# Fitting a minibinder to flagellin N-methylase

Picture a surface with a leucine-rich helical patch in the middle and acidic side chains beside it, flanked by a cluster of loops and a tail bearing aromatic residues. That was the part of our target, flagellin N-methylase from Eubacteriales, covered by a 79-residue minibinder.

Here is the target: MINWKRIYRLLEDVTPLAADCGKICGAACCSEWEQGVGMYLLPGEEVMFNKNEEWLCWQEHSTEEYEFCPSWTGSVSFVSCNGACPRDKRPFACRTFPVVPYLTPDGNLEMRLDQAASLLCPLVKAGDLGLLERRFLVRARLAWEELLQEPLIRDDVEWESRRLDREQGEPWKKMF

And the starting binder: KEFILRFELEFGELMEEIRERLNHMSEEEILEEAREFMEEFRDREGGEDDEELDEFLEGAFESFEFLVERFFRRYMEPQ

The predicted pose of the binder on its target:
């Protein structure tokens, strides 16, 4: 059973960069981006939200339409901000943006930049994890180590990691 | 070898232009612009039988297609 309050607190006082993250890439989930930009919640994360908040745009979607891992059946929640998002109410994916987990075939956790975010975030385009604050990376890793104890979350990360493996081996793949 | 560096620079510029228009582009429109870029790049950089360039561009497009699919799956509200 995931202690979501602790997970959120791990990331409360850290940011990917010391000063300007909110002006550059924190906007992915909290800015006046075009309608439709947001984040999917992890299984069980819904407990951290009140669907009636005026800043919150909440949608349910079928996992049949979106390829989450095969063991994740039923629905998934997509959240976005209507205007300015309260910083202490940000979903986990926003708090860890642009860092994502990767599980090696041997089951070891690595923190990586989400290459899919390169269309939103200049830090991802630069491709250098070393540009991020070390406290942020440590806290993100600690959070993911705890989250991976939940079987459904682990299945999803493993499944996505194997999809990423299919893109390895060619020099041009490093550009994306 | 040398076309890889030119590709990285020029495609990077395209990605920046796409990012500026992202709020008004569909997944299909993004992929079409990338395809058009790669066709133009191929015509300029290679001859009719440049297998190395063809393999590079095919792989690059597949990788970009995967990146775009993941981007829309993670960050864009479903249709």
């Amino acid at each position: 059973m995931i202690n979501w309050k602790r997970i959120y607190r791990l990331l409360e006082d850290v940011t990917p960069l010391a000063a300007d993250c909110g002006k550059i890439c924190g906007a992915a989930c909290c800015s006046e981006w075009e309608q439709g930009v947001g984040m999917y919640l992890l299984p069980g994360e819904e407990v951290m939200f009140n669907k009636n908040e005026e800043w919150l745009c909440w949608q349910e979607h079928s996992t049949e339409e979106y390829e989450f891992c095969p063991s994740w059946t039923g629905s998934v929640s997509f959240v976005s901000c209507n205007g300015a998002c309260p910083r202490d109410k940000r979903p986990f994916a926003c708090r860890t943006f642009p860092v994502v987990p990767y599980l090696t075939p041997d089951g070891n956790l690595e923190m990586r930049l989400d290459q899919a975010a390169s269309l939103l975030c200049p830090l991802v385009k630069a491709g250098d994890l070393g540009l991020l604050e070390r406290r942020f990376l440590v806290r993100a890793r600690l959070a993911w180590e705890e989250l991976l104890q939940e079987p459904l979350i682990r299945d999803d990360v493993e499944w996505e990691s194997r999809r990423l493996d299919r893109e390895q081996g060619e020099p041009w793949k490093k550009m994306f | 070898k040398e076309f890889i560096l030119r590709f990285e620079l020029e495609f990077g510029e395209l990605m920046e232009e796409i990012r500026e228009r992202l709020n008004h582009m569909s997944e299909e429109e993004i992929l079409e612009e990338a395809r058009e870029f790669m066709e133009e790049f191929r015509d300029r950089e290679g001859g009719e039988d440049d297998e190395e360039l063809d393999e590079f561009l095919e792989g690059a497009f597949e990788s970009f297609e995967f990146l775009v699919e993941r981007f829309f799956r993670r960050y864009m509200e479903p249709q």

Every structure and binding effect I describe was predicted by computer, and none was measured. Each round edited the best design so far, which I'll call the reference.

## The target's tail and loops

Round 1 made F7M in the binder's first helix, where phenylalanine lay against target M175. The edit left the predicted hold on the target as it was. Methionine reached the same partner, so the ring seemed dispensable.

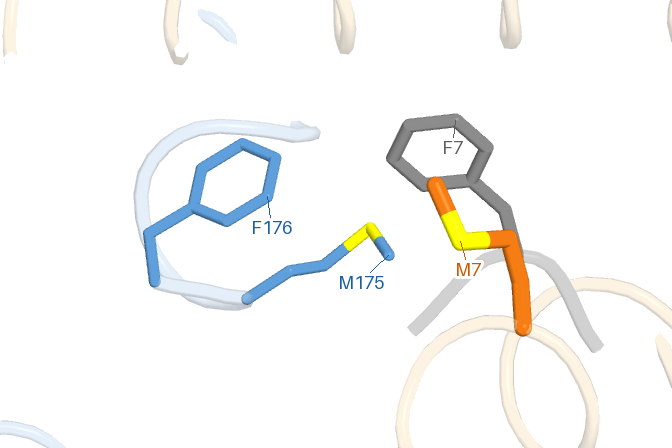
F7M near target M175 and F176, with the old side chain gray, the new one orange and target residues blue. Only one of the repeated predictions is pictured each time, with dashes for its possible hydrogen bonds; the text goes by what most predictions agree on, which may be fewer bonds.

Round 2 tried L22V+F66E+E77P. On the target, the leucine had touched L119; the phenylalanine R163, L164 and E167; and the glutamate G36, Q59 and F78. With these edits, computed affinity held. Valine met target W33, proline rested on target G36 and F78, and the new glutamate approached the like charge of target E167. Gains and losses may have cancelled.

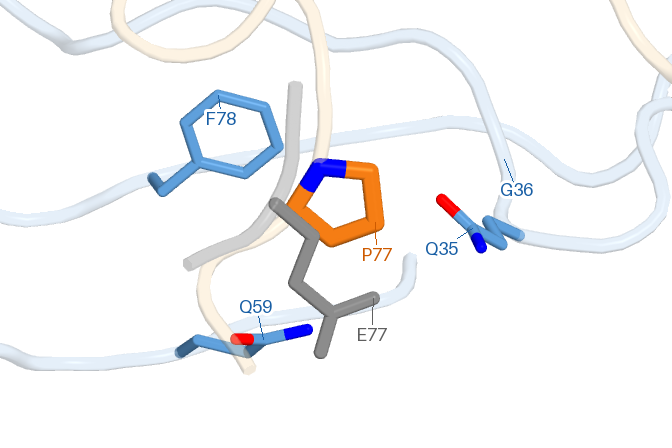
E77P with target Q35, G36, Q59 and F78.

Round 3 put P78Y in the binder's terminal loop, where proline touched target H61 and Y66. This binder was predicted to perform like the reference. Tyrosine kept both partners, added target E65 and made a backbone hydrogen bond with target Y40, all without evident benefit.

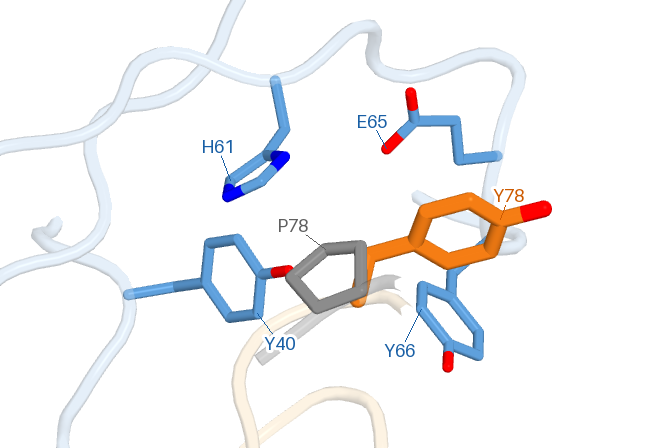
P78Y among target Y40, H61, E65 and Y66.

Round 4 combined S63K+M76Q+Q79H. The serine had touched target F176 and the methionine target V37, while the glutamine grazed target Y66. Predicted binding deteriorated. The binder could not be placed reliably, so I have no contacts to explain why.

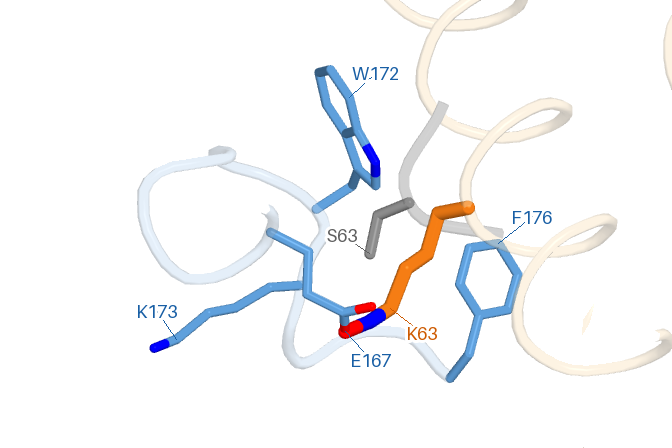
S63K with target E167, W172, K173 and F176.

Round 5, still working from the starting design, made E77P alone, removing a glutamate that hydrogen-bonded to target G36 and Q59 and touched target F78. Put simply, the binder was predicted to stick more tightly, and it became the reference. Proline stayed against target F78, while binder R73 and M76 gained backbone hydrogen bonds with target Y66 and Y40, respectively. Proline restricts the backbone, which may have settled this loop.

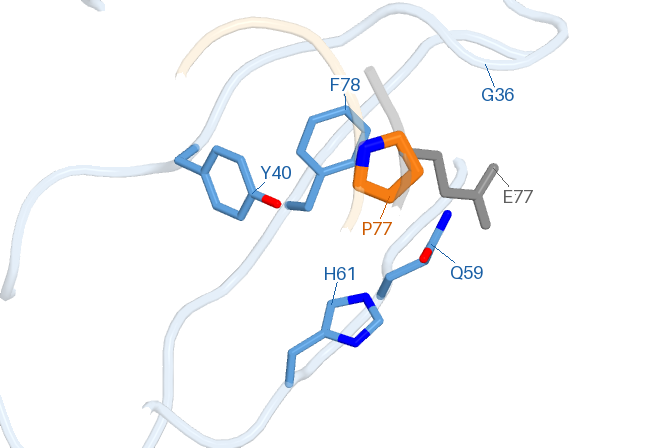
E77P beside target G36, Y40, Q59, H61 and F78.

## The third helix and the loop after the first

Round 6 applied E55K+F56D+E62D to the third helix. In order, the old residues had brushed target W172, lain against target W172 and M175, and paired with target K173. The modelled grip stayed as it was. Binder D56 still reached target M175, but the other contacts faded, suggesting they mattered little here or were compensated.

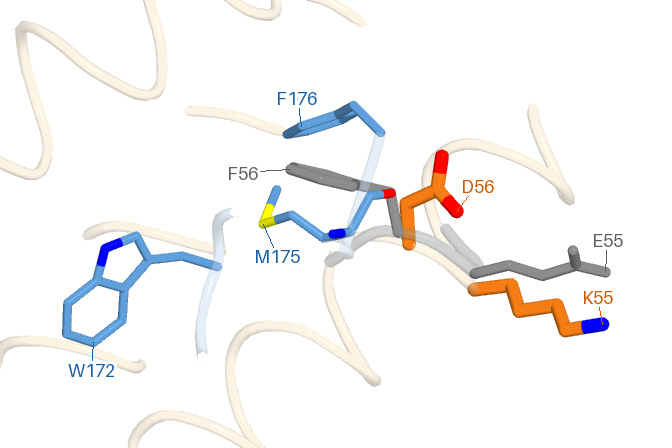
F56D and E55K with target W172, M175 and F176.

Round 7 made S63Q, where serine touched target K173 and F176. As a result, predicted affinity decreased. Glutamine added target E170 and W172 and bonded to the backbone of target E167, but binder R74 lost its salt bridge to target E160. In this setting, fitting the longer side chain may have disturbed that pairing.

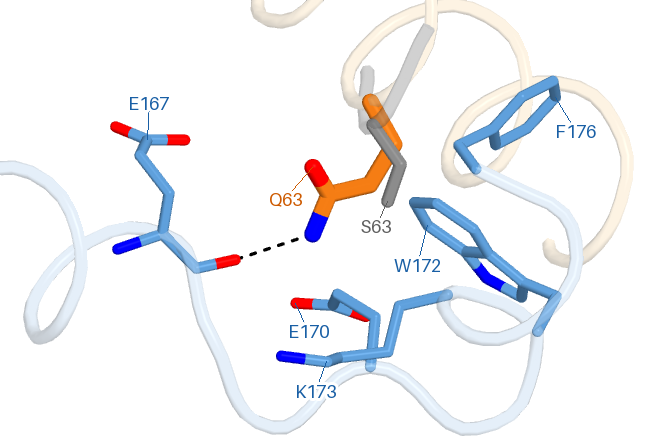
S63Q among target E167, E170, W172, K173 and F176.

Round 8 tried E69Y, replacing a glutamate paired with target R163. In the prediction, this binder underperformed the reference. Tyrosine hydrogen-bonded to target E67 instead, and binder R70 now sat close to target R163. Losing an acid near two positive charges was a plausible cost.

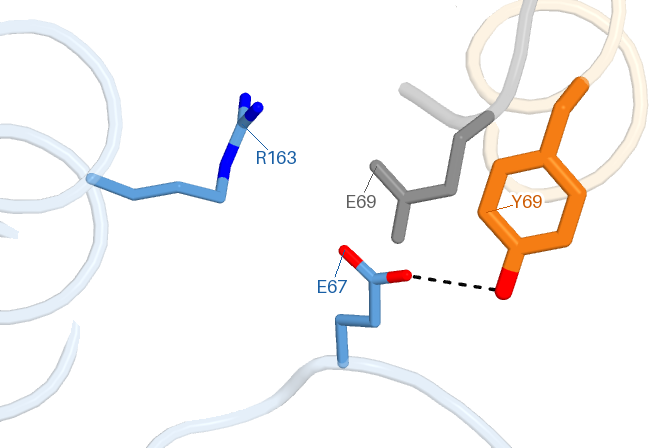
E69Y with target E67 and R163.

Round 9 made N23R, in the loop after the first helix, where asparagine just reached target Q35. Computed binding remained comparable. Arginine only grazed target E34, probably too lightly for their opposite charges to matter.

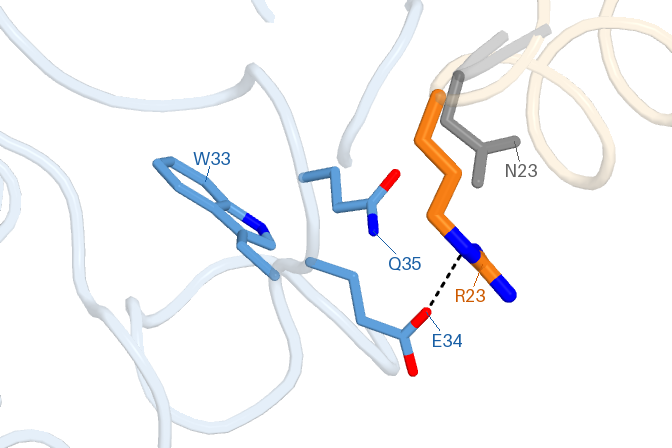
N23R near target W33, E34 and Q35.

Round 10 combined N23R+S63Q+L67I. The asparagine had skimmed target Q35, the serine touched target K173 and F176, and the leucine lay against target Q115, L119 and F176. This binder was expected to stick more tightly, and all three edits entered the reference.

Arginine found no lasting partner, and isoleucine kept the leucine's neighbours. Glutamine now hydrogen-bonded to target E167 and the backbones of target Q168 and K173. Binder F56 gained a backbone hydrogen bond with target W172, and binder E62 bonded to target Q168. Remember that S63Q alone had hurt and N23R alone had been neutral. Perhaps isoleucine's different branching let glutamine fit, but L67I was never tried alone.

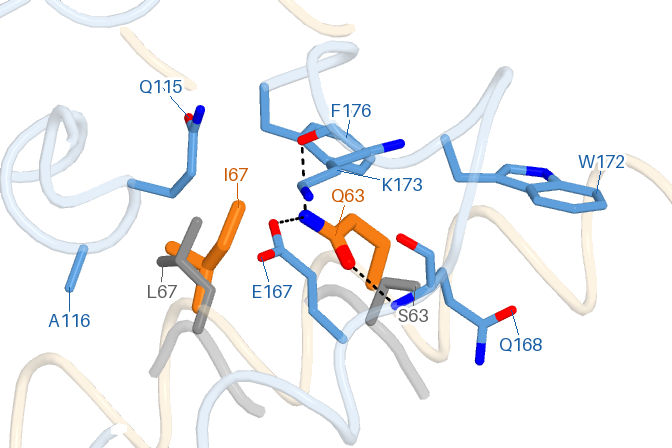
S63Q and L67I with target Q115, E167, Q168, W172, K173 and F176.

Round 11 tried F56W+F66S+V68L. Binder F56 had engaged target W172 and M175, binder F66 covered target L164, R166 and E167, and the valine brushed target L119. The predicted hold became far looser. Tryptophan touched target M175 and leucine target L119, but serine had no stable partner. Losing the ring at binder position 66 may have contributed, although round 2 tolerated its loss among different edits.

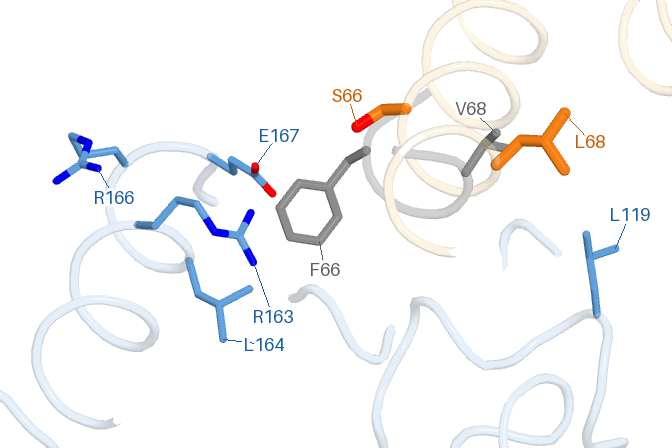
F66S and V68L with target L119, R163, L164, R166 and E167.

Round 12 made G59E, where glycine lay just within reach of target Q168 and W172. Modelled affinity fell as a result. Glutamate merely skimmed target M175, and the hydrogen bonds from binder F56 and E62 to the target's tail disappeared. Glycine may have left room for that tail.

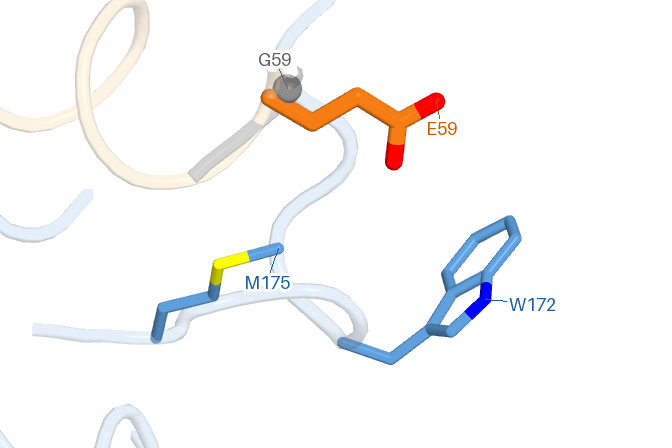
G59E near target W172 and M175.

Round 13 made F72V, at a phenylalanine that hardly met target Y66. This binder was predicted to fall far short of the reference. Valine made the same faint contact, so direct packing did not explain it. Those two tail bonds vanished again, and binder R70 neared target R163. Possibly the ring had supported the binder's own fold.

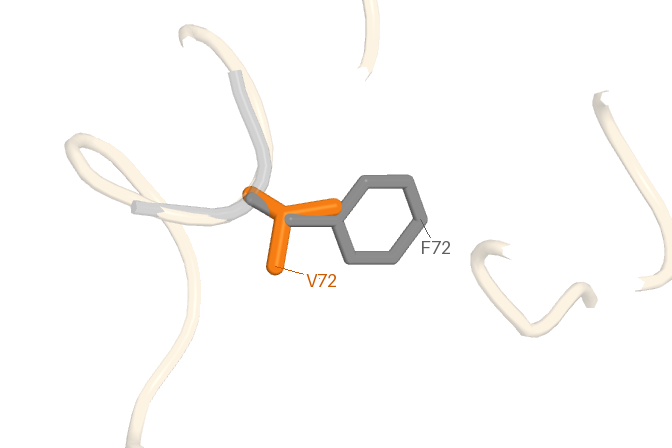
F72V, with no target residue close enough to be drawn.

## The rim and the central leucines

Round 14 put E8R in the first helix, where glutamate lightly touched target K125 and M175. Predicted binding worsened. Arginine only brushed target M175, and the same tail bonds were lost. A positive charge might have been unwelcome near target K125.

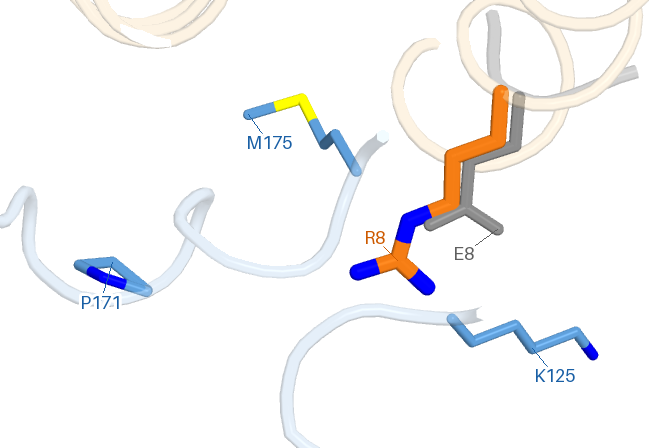
E8R with target K125, P171 and M175.

Round 15 returned to P78Y, with the proline now against target Y40 and H61. Simply put, the binder was predicted to stick less tightly. Tyrosine kept target H61 and bonded to target E65, but left target Y40. Since this edit had been neutral earlier, the loop may have become less accommodating with binder P77. The tail bonds vanished too, but their loss after such scattered edits made them a doubtful explanation.

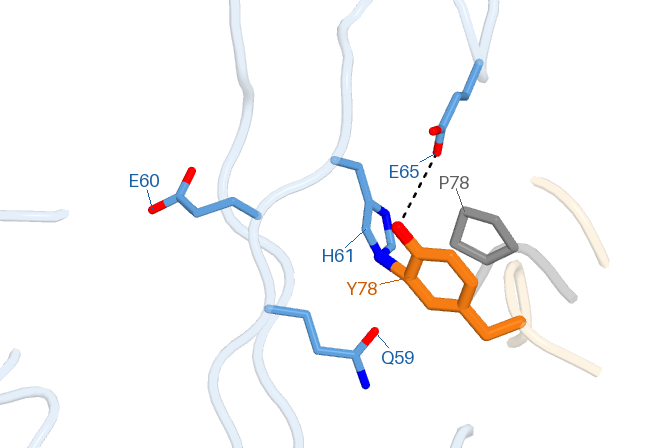
P78Y near target Q59, E60, H61 and E65, with the old binder laid onto the new pose.

Round 16 made L22V, shortening a loop residue that rested on target W33 and L119. The edit tightened the predicted hold and was carried into the reference. Valine only grazed target L119 and L120, while binder F56 gained target P171. The local contacts offered no clear reason, though a smaller side chain may have eased the overall fit.

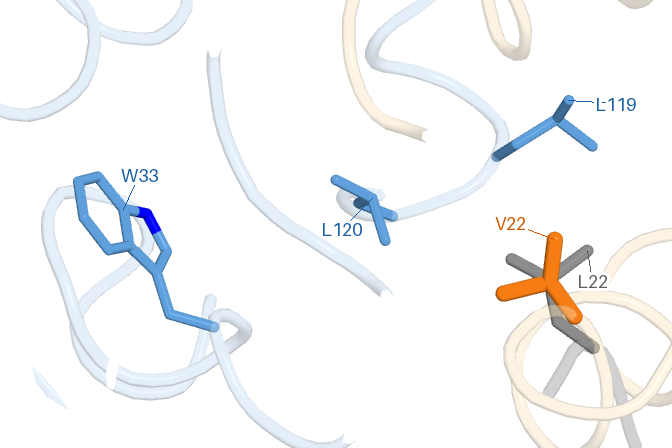
L22V beside target W33, L119 and L120.

Round 17 tried M76R, where methionine lay on target G36 and V37. Computed affinity decreased. Arginine kept only target V37, and binder E62 and Q63 lost hydrogen bonds to target Q168 and E167, respectively. This nonpolar spot probably suited methionine better than a charge.

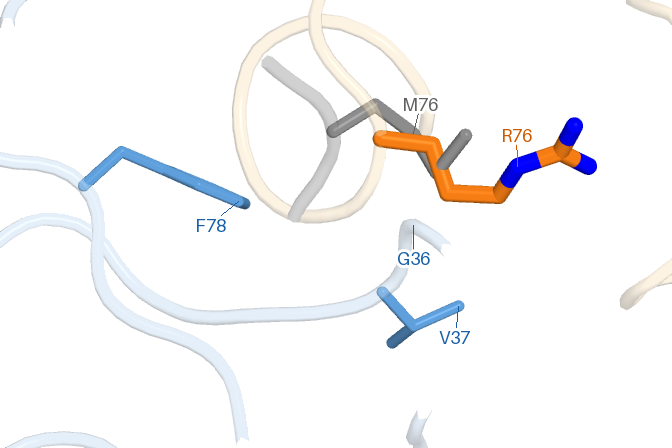
M76R with target G36, V37 and F78.

Round 18 combined A60Y+F71D+P78H. The alanine had brushed target W172 and F176, the phenylalanine covered target L119 and L120, and the proline touched target Y40, H61 and E65. This binder was predicted to underperform the reference. It shifted on the target, with tyrosine meeting target M175 and histidine scarcely reaching target Q59. Aspartate bonded to the backbones of target S118 and L119 but left target L120. A charge on that oily patch was plausibly costly, though no edit was isolated.

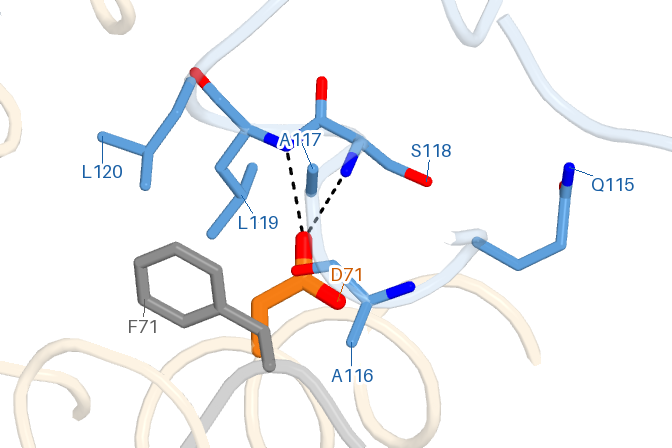
F71D with target Q115, A116, A117, S118, L119 and L120.

## The interface as a whole

The best design carried L22V+N23R+S63Q+L67I+E77P and was predicted to bind far better than the start.

Its sequence was: KEFILRFELEFGELMEEIRERVRHMSEEEILEEAREFMEEFRDREGGEDDEELDEFLEGAFEQFEFIVERFFRRYMPPQ

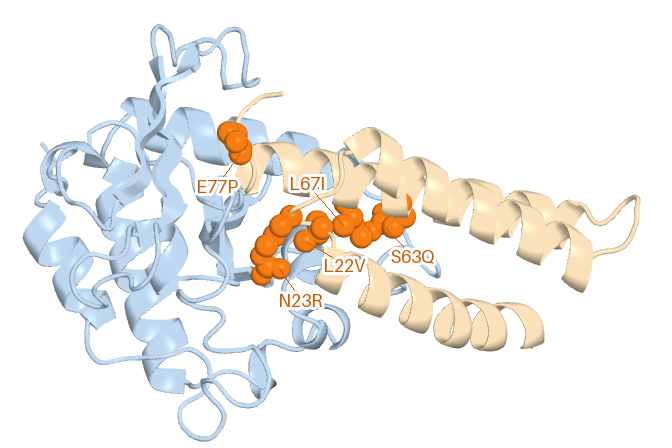
The final complex, with the target pale blue, the binder pale orange and side chains that differ from the start as orange spheres.

So what did this target want? The predictions favored a design with nonpolar side chains over the target's central leucines, supplied by binder M15, I67, F71 and Y75, and against its tail, supplied by binder F7, F11, F56 and F64. Binder F66 covered target L164, while binder arginines 70, 73 and 74 met the acidic patch of target D114 and E160. Several of these positions were never edited, so their roles rested on modelled contacts alone.

In the binder's loops, the predictions favored a compact valine at 22, methionine at 76 and prolines at 77 and 78. They favored a hydrogen-bonding glutamine at 63 only alongside N23R+L67I. They argued against arginine at binder positions 8 or 76, glutamate in place of G59, tyrosine in place of E69 and, less certainly, an acid on the leucine patch. They argued strongly against shrinking binder F72 to valine, even though it hardly touched the target.